Researcher: The target is an archaeal glycosyl transferase, or possibly one domain of it: MKTLIIIPAYNEELTIGSVVALAKKYGDVLVVDDGSKDRTSEIAQKAGAIVIRHEVNKGKGAALKTGFGYALANGYDVIVTIDADGQHNPDEIPLLLKPILEGEADLVIGSRYLNIPLIIAEGA

The starting minibinder is: QLLRQYPKVVYADDLPSIDERIILRILRERETPDGVIVLRARDRDGRRYVVEIDFNTGTLTIR

Co-folded model of the target and the binder:
């Protein structure tokens, strides 16, 4: 299965490099840089991410929509979204992927806060 | 775009622990004109959910 890890980012130069480096172990990494004014895009790219930049800040929702469009256009089977701020442990990604890879789920929501963006997609 | 075919999604956000996972199968999806995707889903026990993903705010709600 082809996995894309989408990281929406806005002014996260201090954390984005380590988040990308850890996440790359588990799939291709796309950073959607939502109009950052710092070195977010440069650092993400040097850490090995694919980077798409918005010209201005449009919000996390717009950044996620951009990342989802990329996943569909490039034939990814699985999307994982994580934030750029270093609050998530990317090494937990395999545990979240397991129900998807075993055919038990189409969506895994991994938060106690139900207002975060979670999207389930099933590839044909 | 989403109405045709989409990859499976795993989201890892704000987890205090992995034990708080909600594991769902999608039954139906619909995109509203307002940029909200509405999913009807069920868990392993057959409990049904409505999941709304709002691309304007970057939030997901489940009920």
């Amino acid at each position: 299965m082809k996995t894309l890890i989408i990281i929406p980012a806005y002014n996260e130069e201090l954390t984005i490099g380590s988040v990308v480096a850890l996440a790359k172990k588990y799939g291709d990494v796309l950073v959607v840089d939502d109009g950052s004014k710092d070195r977010t895009s440069e650092i993400a790219q040097k850490a090995g991410a694919i980077v798409i930049r918005h010209e201005v800040n449009k919000g996390k929702g717009a950044a996620l929509k951009t990342g989802f469009g990329y996943a569909l256009a490039n034939g990814y089977d699985v999307i994982v979204t994580i934030d750029a701020d270093g609050q998530h442990n990317p090494d937990e990604i395999p545990l979240l992927l397991k129900p998807i890879l075993e055919g038990e789920a189409d969506l895994v929501i991994g938060s106690r806060y139900l207002n975060i963006p979670l999207i389930i997609a099933e590839g044909a | 775009q989403l109405l045709r075919q989409y990859p499976k999604v795993v989201y890892a956000d704000d987890l205090p622990s992995i034990d708080e996972r909600i594991i769902l199968r999608i039954l139906r999806e619909r995109e509203t004109p307002d940029g909200v995707i509405v999913l009807r889903a069920r868990d392993r026990d057959g409990r049904r959910y409505v999941v709304e993903i709002d691309f304007n705010t970057g939030t997901l709600t489940i009920r």

Modeller: Every structure and outcome here comes from computation, not from an assay.

Researcher: The first trial mutates the binder: Q to L at position 5, R to M at 21 and I to F at 62. On the target, Q5 grazes L72, R21 hydrogen-bonds to L95's backbone, and I62 contacts L114. Is that likely to hurt?

Modeller: Yes, it likely hurts binding. No reliable pose emerges, so the cause is unclear.

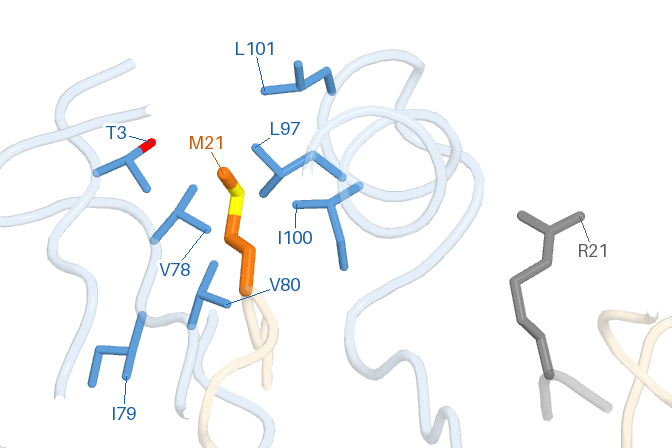
R to M at 21, overlaid on the earlier pose near target L97 and I100, with the old side chain gray, the new orange and the target blue. In every panel, a dashed line is a polar contact in that particular model; the text goes by what most predictions agree on, which may be fewer bonds.

Researcher: Evaluate K to H at 8, D to S at 13 and R to M at 21. K8 pairs backbones with target I79, and D13 salt-bridges target K60.

Modeller: It probably underperforms the baseline, again without a trustworthy pose. Both trials share M21, but neither isolates it.

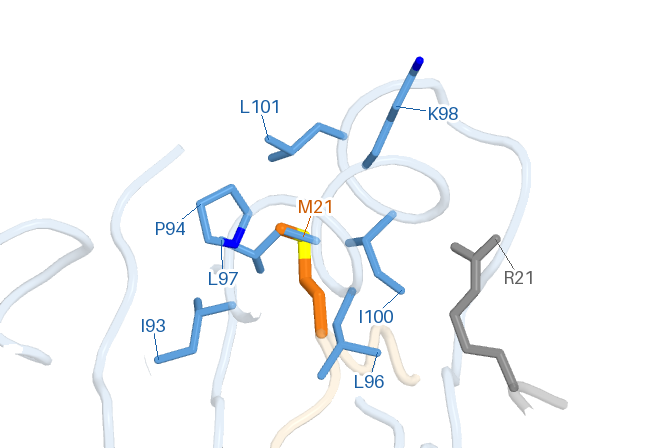
R to M at 21, overlaid on the earlier pose near target L96 and L97.

Researcher: Is binding worse or better with V to I at 9 and P to G at 16? V9, in the first strand, contacts target F68 and I79; loop residue P16 has no steady partner.

Modeller: Far better, by prediction, and this becomes the baseline. The pose shifts: I9 pairs backbones with target D106 and V108 and rests against L107, while binder I37 gains target F68. A larger branched side chain and a looser loop may allow that fit, but their effects are inseparable here.

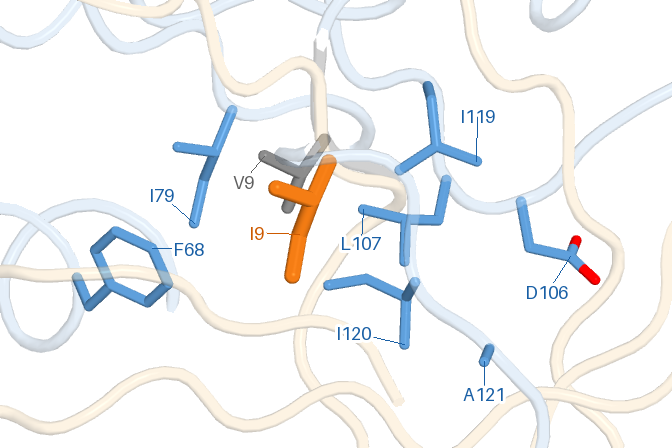
V to I at 9, with target F68, D106 and L107.

Researcher: Would D to Q at 13, L to P at 15 and R to L at 40 hurt? D13 bonds to target H88 and G110, L15 brushes H88, and R40 has no steady contact.

Modeller: No, the interaction probably stays the same, and the baseline stands. Q13 keeps only the G110 bond, while P15 meets target Q87. Gains and losses may cancel.

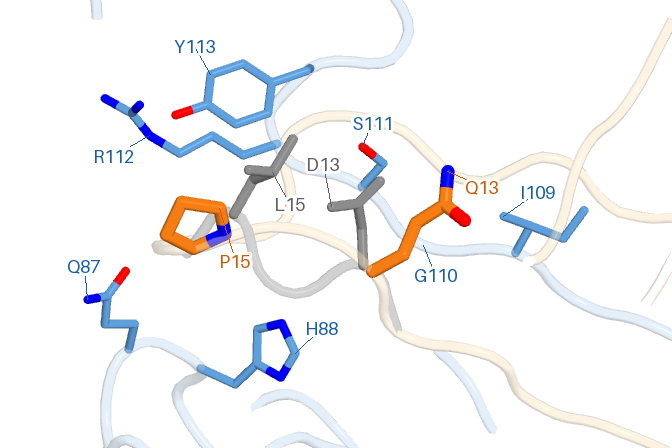
D to Q at 13 and L to P at 15, with target Q87, H88 and G110.

Researcher: Evaluate A to F at 12, R to I at 21 and I to L at 22. A12 and I22 pair backbones with target T81 and I109 respectively; R21 lies against L95 and L96.

Modeller: It probably matches the baseline, so nothing is kept. F12 reaches target I82, H88, I93 and L96, but I21 loses the bond to L95, possibly offsetting that packing.

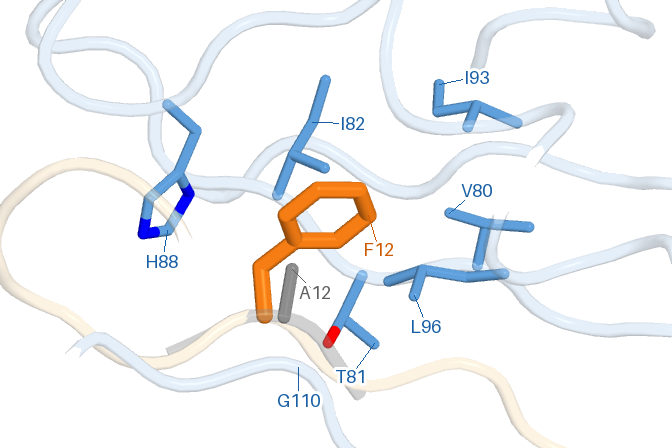
A to F at 12, with target I82, H88, I93 and L96.

Researcher: Worse or better with L to N at 24, R to T at 47 and F to T at 55? L24 contacts target L107, R47 has no steady partner, and F55 contacts target L64, K65 and F68.

Modeller: Much worse, most likely, with no dependable pose. Making two hydrophobic contact residues polar is a plausible cause.

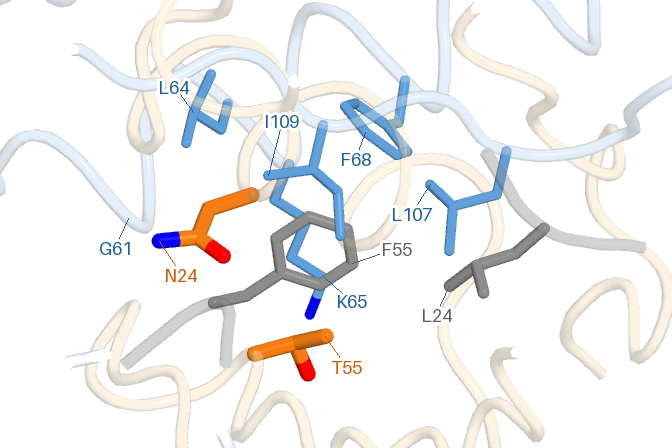
F to T at 55 and L to N at 24, overlaid on the earlier pose near target F68 and L107.

Researcher: Would combining A to F at 12, L to P at 15 and I to L at 22 hurt? The old residues touch target T81, H88 and I109 respectively.

Modeller: No, it should help, and it becomes the baseline. F12 nestles among target I82, H88, I93 and L96, P15 meets Q87, and L22 contacts I109, L114 and I116. The earlier F12 trial had L15 and I21, so adding proline, keeping arginine, or both probably make the difference.

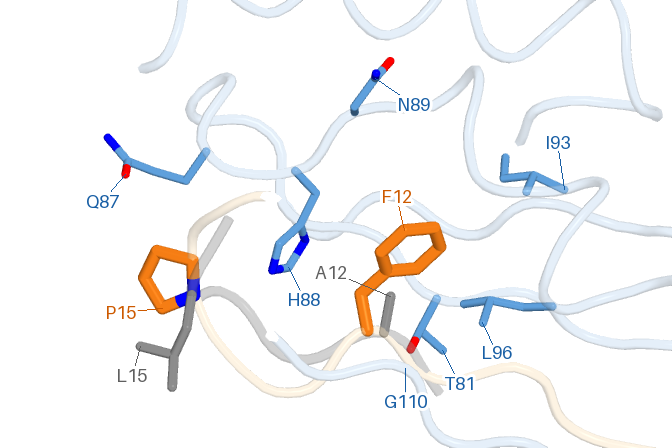
A to F at 12 and L to P at 15, with target Q87, H88 and L96.

Researcher: Evaluate K to M at 8, Y to H at 11 and I to L at 62. K8 salt-bridges target D106, Y11 contacts I109, and I62 contacts I109 and I116.

Modeller: It probably underperforms the baseline. H11 gains a hydrogen bond to target T81, but uncharged M8 loses the salt bridge and L62 loses I116. Those losses may outweigh the gain.

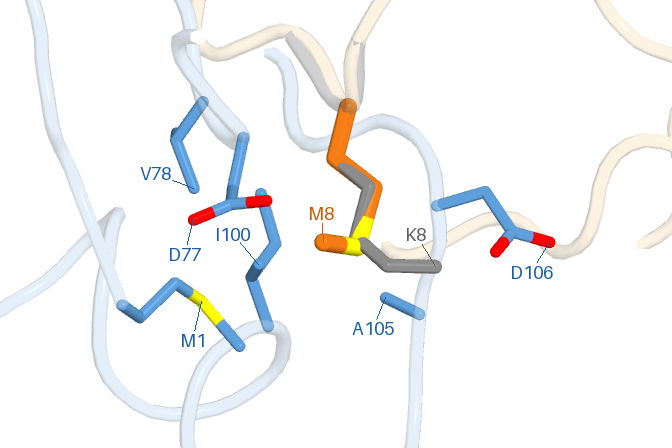
K to M at 8, with target I100 and D106.

Researcher: Worse or better with P to F at 7, S to N at 17 and L to R at 24? P7 sits against target L72 and Y76 through I79, S17 grazes E92, and L24 contacts L107.

Modeller: Far worse, most likely, and no convincing pose forms. A charge beside target L107, or a bulky ring replacing the proline, could be responsible.

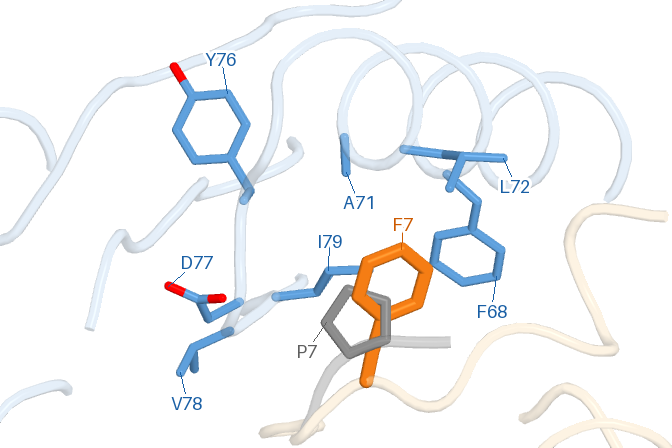
P to F at 7, with target L72, Y76 and I79.

Researcher: Would F to W at 12, R to K at 48 and R to A at 63 hurt? F12 contacts target I82, I93 and L96, R48 has no steady partner, and R63 skims P117.

Modeller: Yes, it likely hurts a lot. W12 bonds to target T81's backbone but loses I93, and binder F55 loses its bond to target A62. Tryptophan may be too large here.

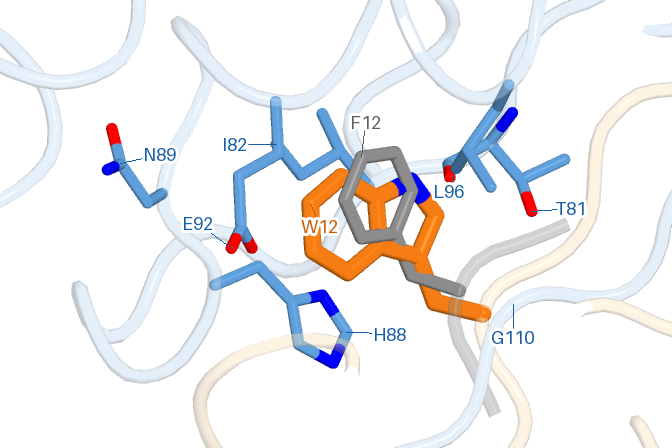
F to W at 12, with target T81, H88 and L96.

Researcher: Evaluate K to H at 8, L to W at 24 and R to Y at 47. K8 salt-bridges target D106, L24 contacts L107, and R47 brushes L118 and I119.

Modeller: It probably falls far below the baseline, with no reliable pose. Lost charge at 8 or crowding at 24 could explain it.

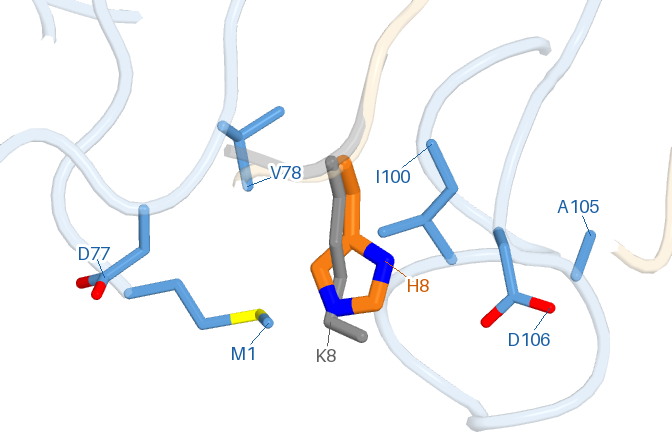
K to H at 8, with target D77 and D106.

Researcher: Worse or better with Y to F at 11, D to E at 19 and I to V at 26? Y11 contacts target I109, D19 contacts S111 and R112, and I26 contacts D106 and L107.

Modeller: Better, most likely, giving a new baseline. F11 now rests on target T81, E19 keeps the same partners, and V26 gives up L107. Dropping the hydroxyl may suit a sheltered position, though the contacts don't clearly explain the gain.

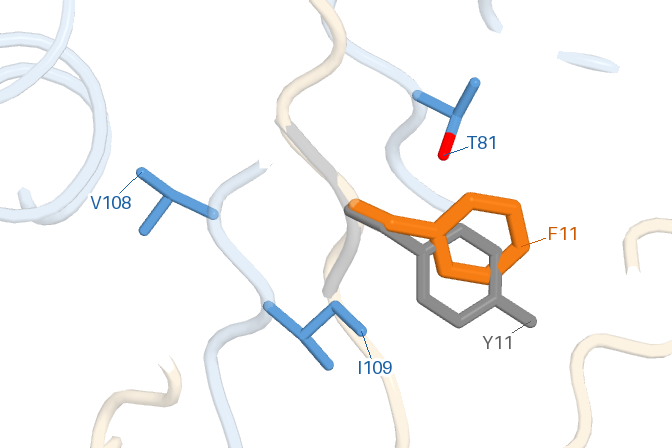
Y to F at 11, with target T81, V108 and I109.

Researcher: Would F to Y at 12 and R to E at 25 hurt? F12 contacts target V80, I93 and L96 among others; R25 bonds to the backbones of target G103 and E104.

Modeller: Yes, it likely does. Y12 bonds to target N89 but loses V80 and the T81 backbone pairing. E25 loses both bonds and brings negative charge near target D106. Either could be costly.

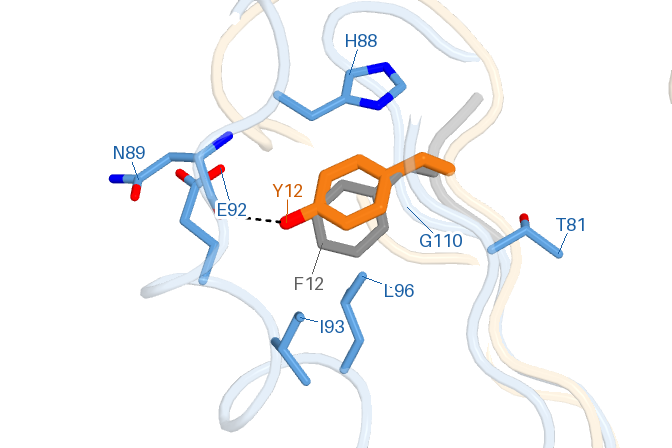
F to Y at 12, with target T81, N89 and I93.

Researcher: Evaluate I to V at 9, R to I at 21 and L to I at 22. The old residues touch target L107, L95 and I109 respectively.

Modeller: It probably underperforms the baseline badly. V9 keeps its backbone pairing, but I21 loses the L95 bond, I22 stops packing against I109, and binder F12 loses its bond to target T81. Several small losses may add up.

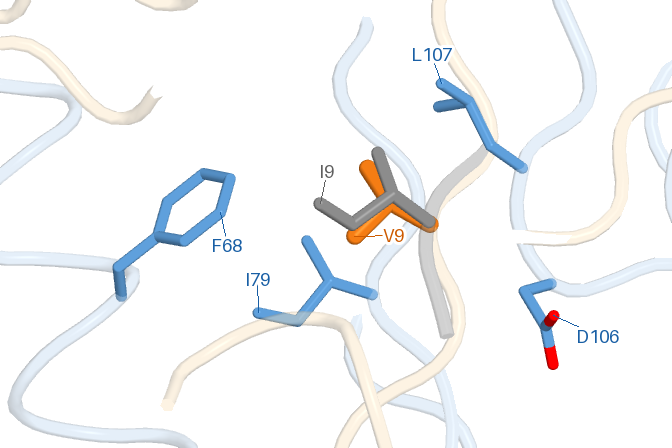
I to V at 9, with target F68 and L107.

Researcher: Worse or better with P to A at 7, F to M at 12 and L to M at 39? P7 sits against target L72 and Y76, F12 against I93 and L96, and L39 against L107.

Modeller: Much worse, most likely. M39 keeps its contact, but A7 loses the proline's partners and M12 loses target V80, E92 and I93. Both sites may be underfilled.

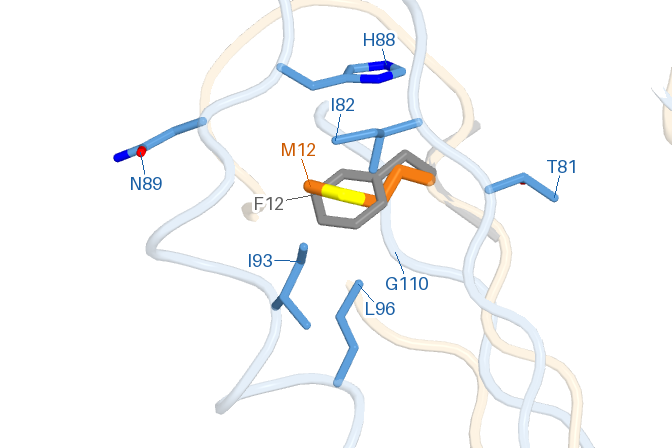
F to M at 12, with target I82, I93 and L96.

Researcher: Would S to W at 17 and R to A at 25 hurt? S17 grazes target E92, S111 and R112; R25 bonds to G103 and E104.

Modeller: Yes, it likely hurts greatly. Neither new residue holds a steady contact, and binder D14 loses bonds to target H88 and S111. Losing the arginine's bonds or disturbing the loop could account for it.

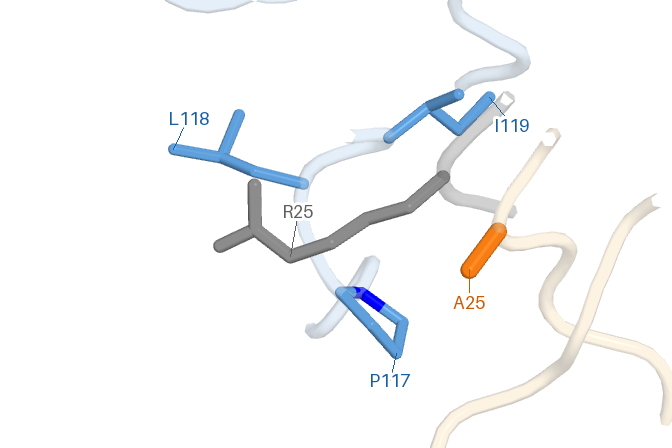
R to A at 25, with the old binder overlaid on the new pose near target P117, L118 and I119.

Researcher: Which design is best overall?

Modeller: The one carrying I9, F11, F12, P15, G16, E19, L22 and V26, predicted to bind far better than the start: QLLRQYPKIVFFDDPGSIEERLILRVLRERETPDGVIVLRARDRDGRRYVVEIDFNTGTLTIR

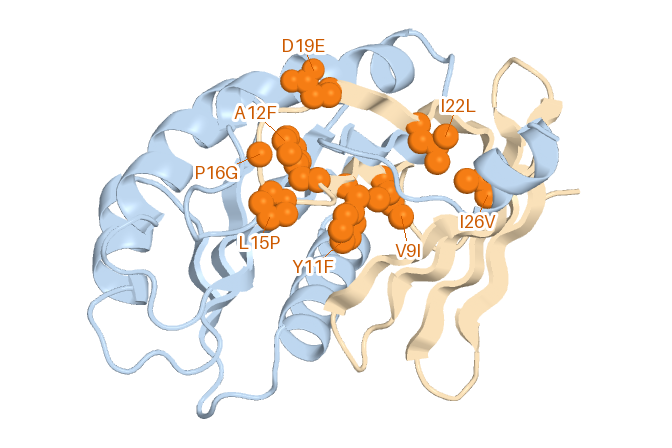
The final complex, target pale blue and binder pale orange, with mutated side chains as orange spheres.

Researcher: What does this target want from a binder?

Modeller: The predictions favor two binder strands, positions 8 to 12 and 19 to 26, pairing with the target's backbone at D77 to T81 and D106 to S111. They favor hydrophobic binder residues along that seam: I9 and L24 against target L107, L22 against I109, F11 against T81, and F12 among I82, I93 and L96. Binder P7 and F55 cover target L72 and F68 respectively.

At the edges, they favor binder K8 beside target D106, and R21 and R25 reaching the target's backbone. They disfavor removing those charges, making 24 polar or bulky, and replacing F12 with tryptophan, tyrosine or methionine. Since the mutations always come in groups, each single-position preference remains an inference.